Q: How does a small protein grip a surface where greasy side chains lie among charged ones? The target is a probable nicotinate-nucleotide adenylyltransferase, and the binder is a 64-residue minibinder.

Target: MNDLIGEGSGVGFSASSADKPSSALSTEALRLPTAGRGQAIGLFGGSFNPPHEGHLLVAETARKRLKLDAVWWLVTPGNPLKDHGALRPLPERLAAVRELAKARHHRPTALEAAWRIRYTADTIRLLVARRPDLAFVWIMGADSLTSFHRWQDWRAIADAVPIAIVDRPGATLGALHAKAAQALGAYRLPERDAASLPRRSPPAWVFLHGPRRAISSTALRGG

Starting binder: MEFEEFLEFMKKRGVTDLTEKQRKLVEYWFNIFKKLPTDYDPVSDKSLLAFLRFIRKKLKKLSQ

In silico complex, binder last:
């Protein structure tokens, strides 16, 4: 990239052929996963460092309750300025997602690394523009909702795709008081209507109560 | 579709006379947009119009 992008936190341009996510990544990991016309697709972003059963439970809860055809796991490349040695290499994290989420409807991808996209809003808007035939839903855990209003262009995300919030241990009650939840309150669906979410015009969101899991990436890394 | 064809698509819809910096920004995002899987890819006019709306917002932000 020519580093003409100046949006976001005000950091300088990023142009680095030396930081390419790696020739170790497969061609398939660097492409958009395949999908048939009209399918409903969940988008589940994270570092997955490592991925764990809690992540799988979130993805499976959303897939089943929303009747999604697939979940695309958007594995973030990480930020070298923030992740000084704590973040495992991207190929290892992708392989770990494949090992954890073996069903074919779970599809990990390093799309953001291949395309050097920094902000989730840009990724989502480009996906919607490229595949307007698909019904995309953004999936996140309830604890992510508490800080969602701080994401770059978070309102553009809410205007682009429906959002599914899946309950996580320690975050349920605080999540519903989040600034983003209050700002989008008029667009919240009853949980009994969750299966309709992927085809709703944004903004639209649902909160899904699911089983609680206490396993975290930090505990697994520490072993 | 090639980048020059997209520039003509933009011109027909009122987006013309890009500076060199603007052209590089458009080309950068066009190459990202183009890299989607080919198995489901005739890029429809609906897709191109949605992408153009994305580009207009990026160009506006660049000029501020």
């Amino acid at each position: 990239m020519n580093d003409l992008i100046g949006e976001g936190s005000g950091v300088g341009f990023s142009a680095s052929s030396a930081d390419k996510p790696s020739s170790a990544l497969s061609t398939e990991a660097l492409r958009l996963p395949t999908a048939g016309r009209g399918q409903a697709i969940g988008l589940f972003g994270g570092s997955f460092n490592p991925p764990h059963e809690g992540h799988l439970l979130v993805a499976e809860t959303a897939r089943k309750r929303l009747k999604l055809d697939a979940v695309w796991w958007l594995v973030t490349p990480g930020n070298p300025l923030k992740d000084h040695g704590a973040l495992r290499p991207l190929p290892e994290r992708l392989a770990a997602v494949r090992e954890l989420a073996k069903a074919r409807h779970h599809r990990p991808t390093a799309l953001e690394a291949a395309w050097r996209i920094r902000y989730t809003a840009d990724t989502i808007r480009l996906l919607v523009a490229r595949r307007p035939d698909l019904a995309f839903v953004w999936i996140m855990g309830a604890d992510s909702l508490t800080s969602f209003h701080r994401w770059q262009d978070w309102r553009a995300i809410a205007d682009a795709v429906p959002i599914a919030i899946v309950d996580r241990p320690g975050a349920t009650l605080g999540a519903l008081h989040a600034k983003a939840a209050q700002a989008l309150g008029a667009y919240r669906l009853p949980e009994r209507d969750a299966a309709s979410l992927p085809r709703r015009s944004p903004p639209a969101w649902v909160f899904l109560h699911g089983p609680r899991r206490a396993i975290s990436s930090t505990a697994l890394r520490g072993g | 579709m090639e980048f020059e064809e997209f520039l003509e698509f933009m011109k027909k819809r009122g987006v013309t006379d890009l500076t060199e910096k603007q052209r590089k920004l458009v080309e950068y995002w066009f190459n990202i947009f183009k890299k989607l899987p080919t198995d489901y890819d005739p890029v429809s006019d609906k897709s191109l119009l949605a992408f153009l709306r994305f580009i207009r917002k990026k160009l506006k932000k660049l000029s501020q």

A: It has to cover nonpolar surface without stranding charges away from water or a partner. All structures and outcomes here are predictions, with no measured affinities behind them.

Q: What does the first trial, binder mutations Y28->R/K35->G/V43->I, do?

A: Y28 hydrogen-bonds to target R116's backbone, K35 has no steady contact, and V43 grazes target R130. The variant outperforms the start in silico and becomes the reference, the design carried forward. R28 and I43 only brush those same partners and G35 has none, so the contacts don't explain the gain.

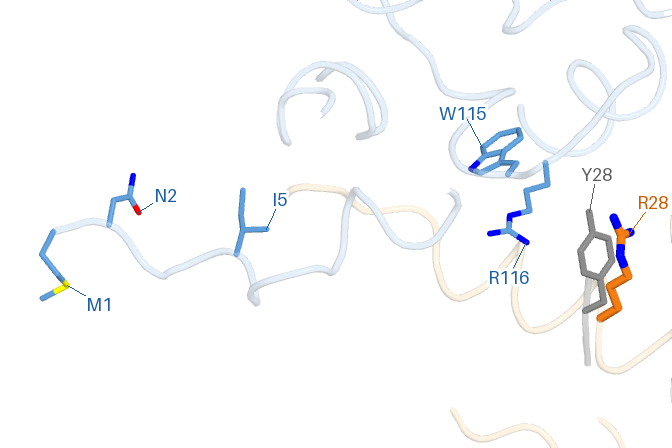
Y28->R near target W115 and R116, with the old side chain gray, the new one orange and target residues blue. Each close-up shows one of several predicted models, with close polar atoms joined by dashes; the text goes by what most predictions agree on, which may be fewer bonds.

Q: What about T38->Y/I43->Y/R53->D?

A: All make glancing contacts: loop residue T38 with target R31, L32 and R130, I43 with R130, and R53 with target R125. This underperforms badly in silico. No reliable pose emerges; perhaps the loop cannot fit two added rings.

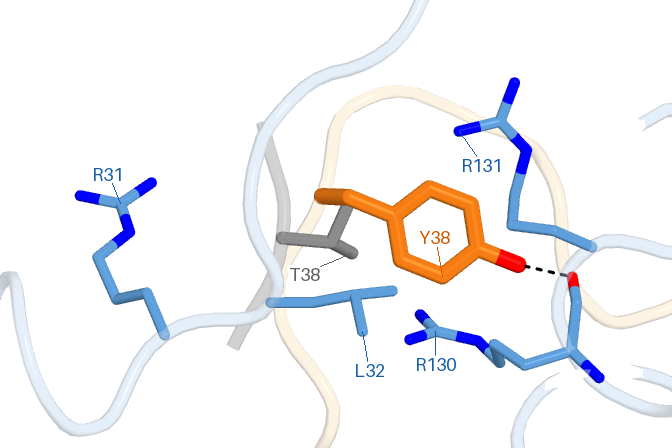
T38->Y beside target R31, L32, R130 and R131.

Q: And I32->V/K46->E/F51->Y?

A: These rest against target W115, P132 and L126, respectively. The variant falls far below the reference in silico and cannot be placed confidently. Trimming I32 or adding a hydroxyl to F51 may spoil nonpolar packing.

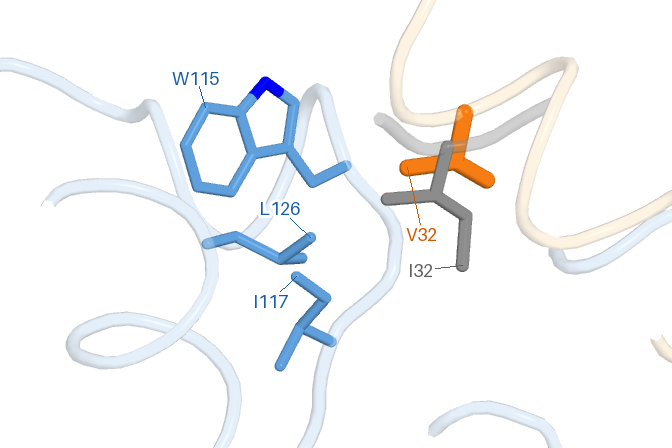
I32->V with target W115, I117 and L126.

Q: How does F33->S/D39->E/F54->G fare?

A: F33, in helix 2, covers target L126, A129 and R130. D39 forms a salt bridge with target R31, and F54, in helix 3, lies across target D122, R125 and L126. In silico, the result underperforms severely. Its pose is uncertain, plausibly because two large packing surfaces are gone.

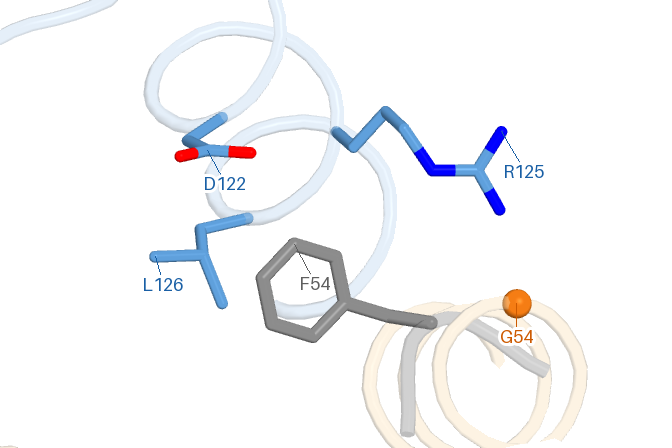
F54->G laid onto the reference pose, with target D122, R125 and L126.

Q: What happens with D39->T/K61->L?

A: D39 pairs with target R31, and K61 with target D153. The variant underperforms in silico. The binder shifts, T39 skims target R130, and L61 finds no steady partner. Losing the salt bridges probably matters, though their effects cannot be separated.

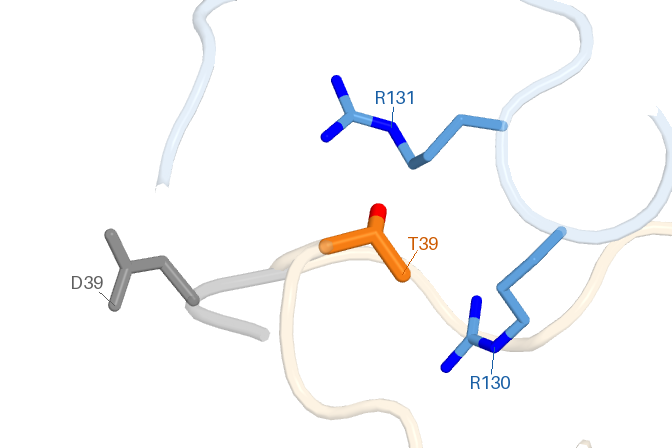
D39->T near target R130 and R131, with the old binder laid onto the new pose.

Q: And T38->W/D41->W/F54->Y?

A: T38 lightly touches target R31, L32 and R130, loop residue D41 salt-bridges R130, and F54 spans target D122, R125 and L126. This underperforms by a wide margin in silico. In a shifted pose, W38 meets target T27 and R31, while W41 meets target R37, R131 and D133 and makes a backbone hydrogen bond to R130. But Y54 loses target D122, W29 loses target I117, and S47 stops packing against target P132. The added bulk may pull the helices out of place.

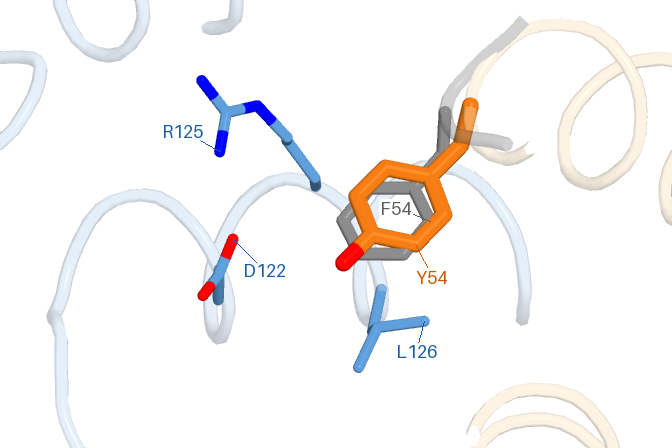
F54->Y with target D122, R125 and L126.

Q: What of R28->D/D39->Y/F54->D?

A: R28 brushes target R116, D39 pairs with target R31, and F54 covers the patch around target L126. The combination greatly underperforms in silico. D28 loses contact, Y39 packs against and hydrogen-bonds to target R31, and D54 salt-bridges target R125 but leaves D122 and L126. A charge pair seems a poor substitute for the ring's broad coverage.

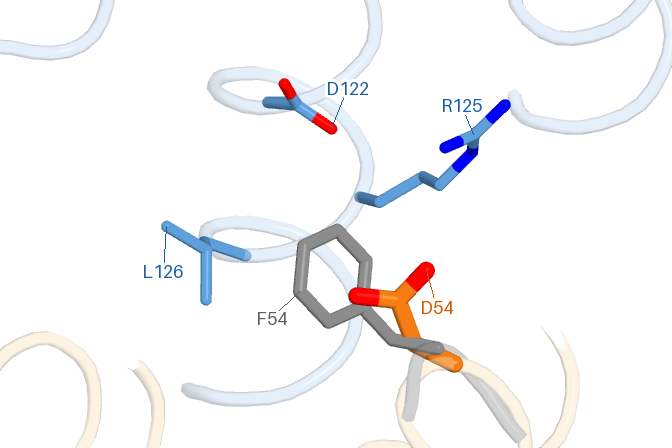
F54->D with target D122, R125 and L126.

Q: How about R28->W/I43->V/A50->G?

A: R28 and I43 graze target R116 and R130, while A50, in helix 3, sits against target A129. The variant underperforms heavily in silico. W28 skims target W115, V43 still grazes R130, and G50 scarcely reaches A129. Elsewhere, D41 gains a salt bridge to target R37, but W29 leaves target I117 and K58 approaches the like-charged target R125. Glycine may both reduce packing and loosen the helix.

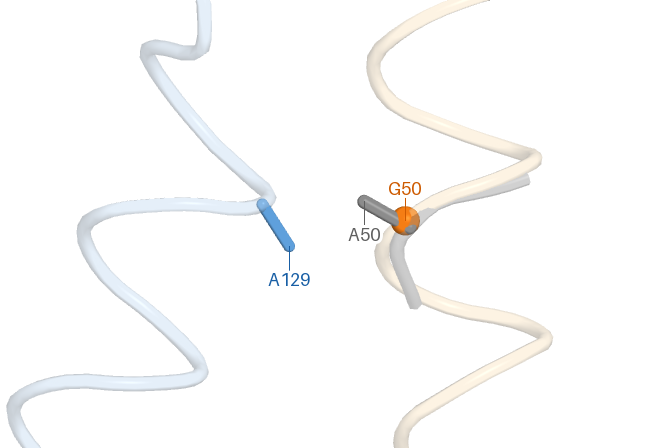
A50->G beside target A129.

Q: And R28->W/W29->L?

A: R28 brushes target R116; W29, in helix 2, lies against target I117, D122 and L126. In silico, this pair underperforms sharply. The binder moves, with W28 against R116 and L29 out of steady contact. Leucine is probably too small to replace the indole, though W28 may share the blame.

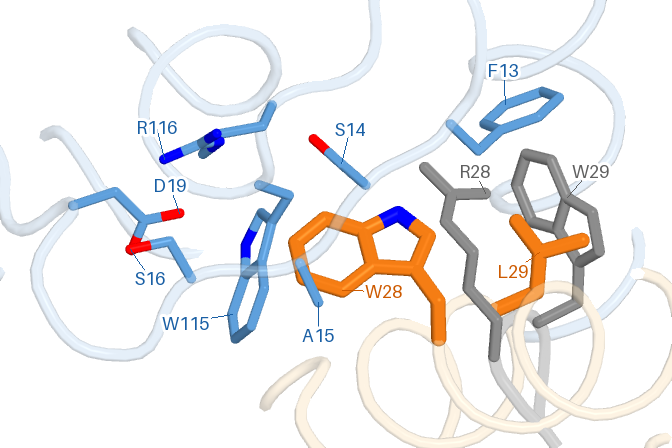
R28->W/W29->L with target residues including F13, W115 and R116.

Q: What does F33->L/D39->F/D41->T do?

A: F33 covers target L126, A129 and R130, and the aspartates pair with target R31 and R130. The design trails the reference by a long way in silico. No dependable pose results, possibly because an aromatic anchor and two complementary charges disappear together.

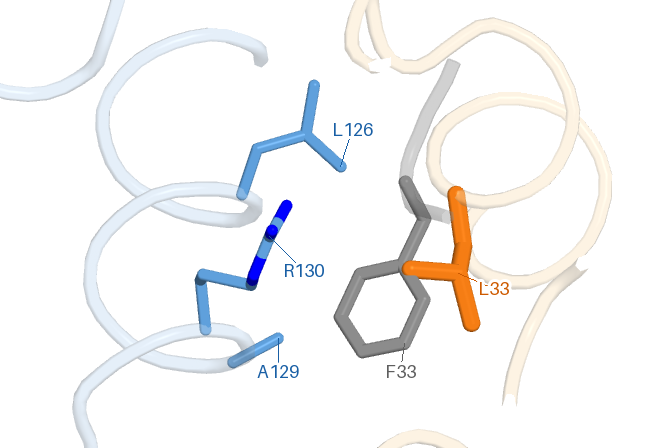
F33->L with target L126, A129 and R130.

Q: And R28->Y/Y40->F/K57->T?

A: R28 grazes target R116, Y40 grazes target A35 and R130, and K57 presses against target R125 despite their like charges. The variant roughly ties in silico, so the reference stays. Y28 skims target W115 and R116, F40 has no steady contact, and T57 hydrogen-bonds to R125. Any relief from repulsion may be small or offset by the other mutations.

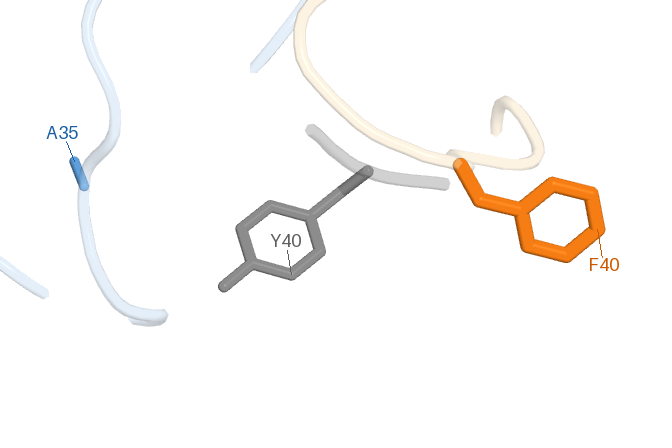
Y40->F near target A35.

Q: What about A50->K/K57->D?

A: A50 touches target A129, and K57 sits against the positive target R125. This outperforms in silico and becomes the reference. K50 stretches across target V128, A129 and P132, while D57 salt-bridges R125. Lysine's long hydrocarbon stem likely adds packing, and aspartate turns repulsion into attraction; either could drive the gain.

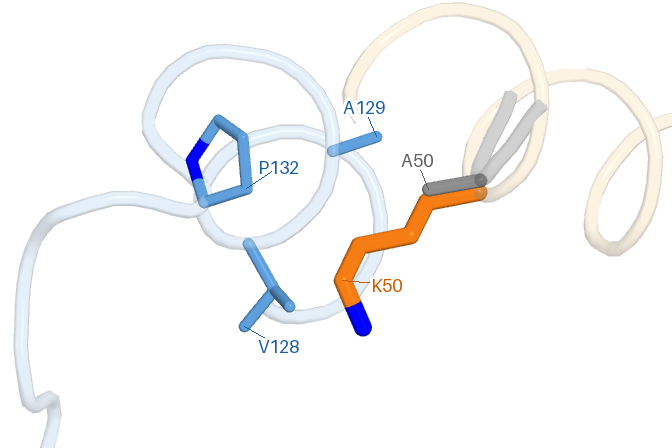
A50->K with target V128, A129 and P132.

Q: How does K21->R/R28->H/K46->E compare?

A: K21 has no steady contact, R28 brushes target R116, and K46 rests on target P132. Performance is about level in silico, and the mutations are not kept. R21 and H28 lack steady partners, while E46 still rests on P132, suggesting that this contact tolerates either charge.

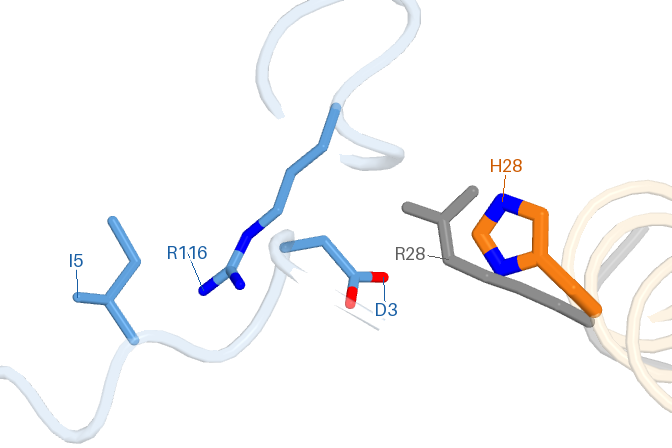
R28->H near target D3, I5 and R116.

Q: And M10->A/D41->I/K46->E?

A: M10, in helix 1, has no steady contact, D41 now only grazes target R130, and K46 rests on target P132. The variant outperforms the reference in silico and replaces it. A10 stays out of contact, E46 keeps P132, and I41 packs against target R131 with a backbone hydrogen bond to R130. Elsewhere, R28 hydrogen-bonds to target R116's backbone, L36 gains target L126, P37 moves from target R31 to R130, and W29 loses target I117. Isoleucine may settle the loop against the arginine stems, but its effect is not isolated.

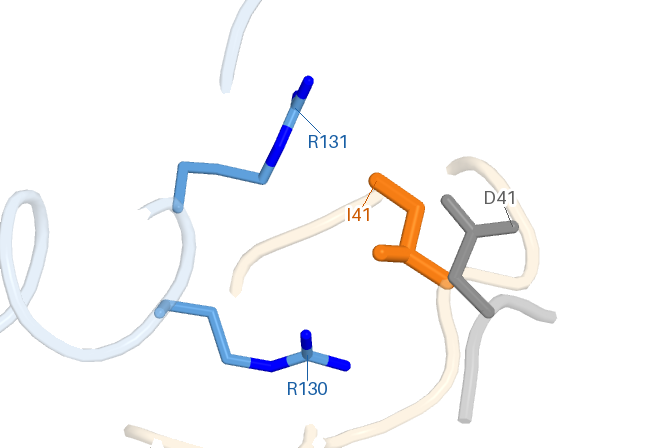
D41->I with target R130 and R131.

Q: What does W29->Y/K61->Q do?

A: W29 lies against target D122 and L126, and K61 salt-bridges target D153. In silico, the pair underperforms drastically. No trustworthy pose emerges; the smaller ring, the lost charge or both could be responsible.

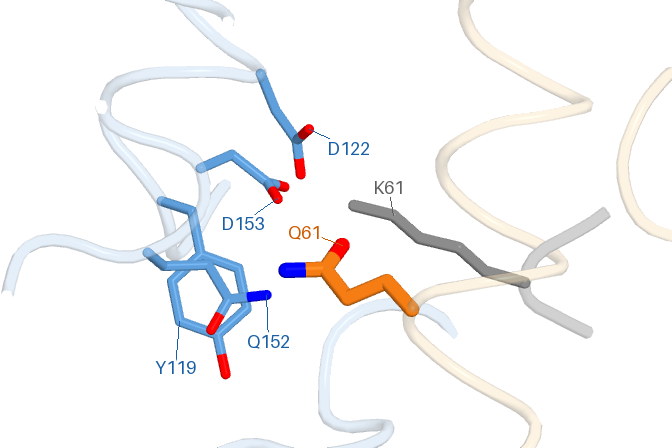
K61->Q laid onto the reference pose, with target Y119, D122, Q152 and D153.

Q: Which design is best overall?

A: The one carrying M10->A/Y28->R/K35->G/D41->I/V43->I/K46->E/A50->K/K57->D. It far outperforms the start in silico, with a confidently predicted interface.

Final binder: MEFEEFLEFAKKRGVTDLTEKQRKLVERWFNIFKGLPTDYIPISDESLLKFLRFIRDKLKKLSQ

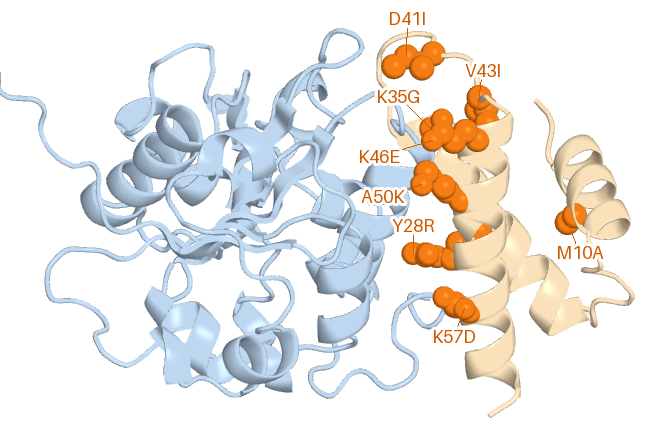
The final complex, with the target pale blue, the binder pale orange and side chains that differ from the start as orange spheres.

Q: So what does this target want from a binder?

A: The predictions favor an aromatic core of W29, F33, F51 and F54 over the target helix from D122 to R130, with I32 against target W115. Around it they favor complementary charges, with D57, K58 and K61 facing target R125, D122 and D153, respectively. A long side chain at binder position 50 appears to suit target V128, A129 and P132, and isoleucine at 41 appears to suit target R131, while position 46 accepts either charge.

Because the mutations come in groups, the warnings are inferences. The predictions argue against shrinking the core aromatics, putting glycine on helix 3's contact face, crowding the loop with added rings, and giving up the charges at binder positions 39 and 61.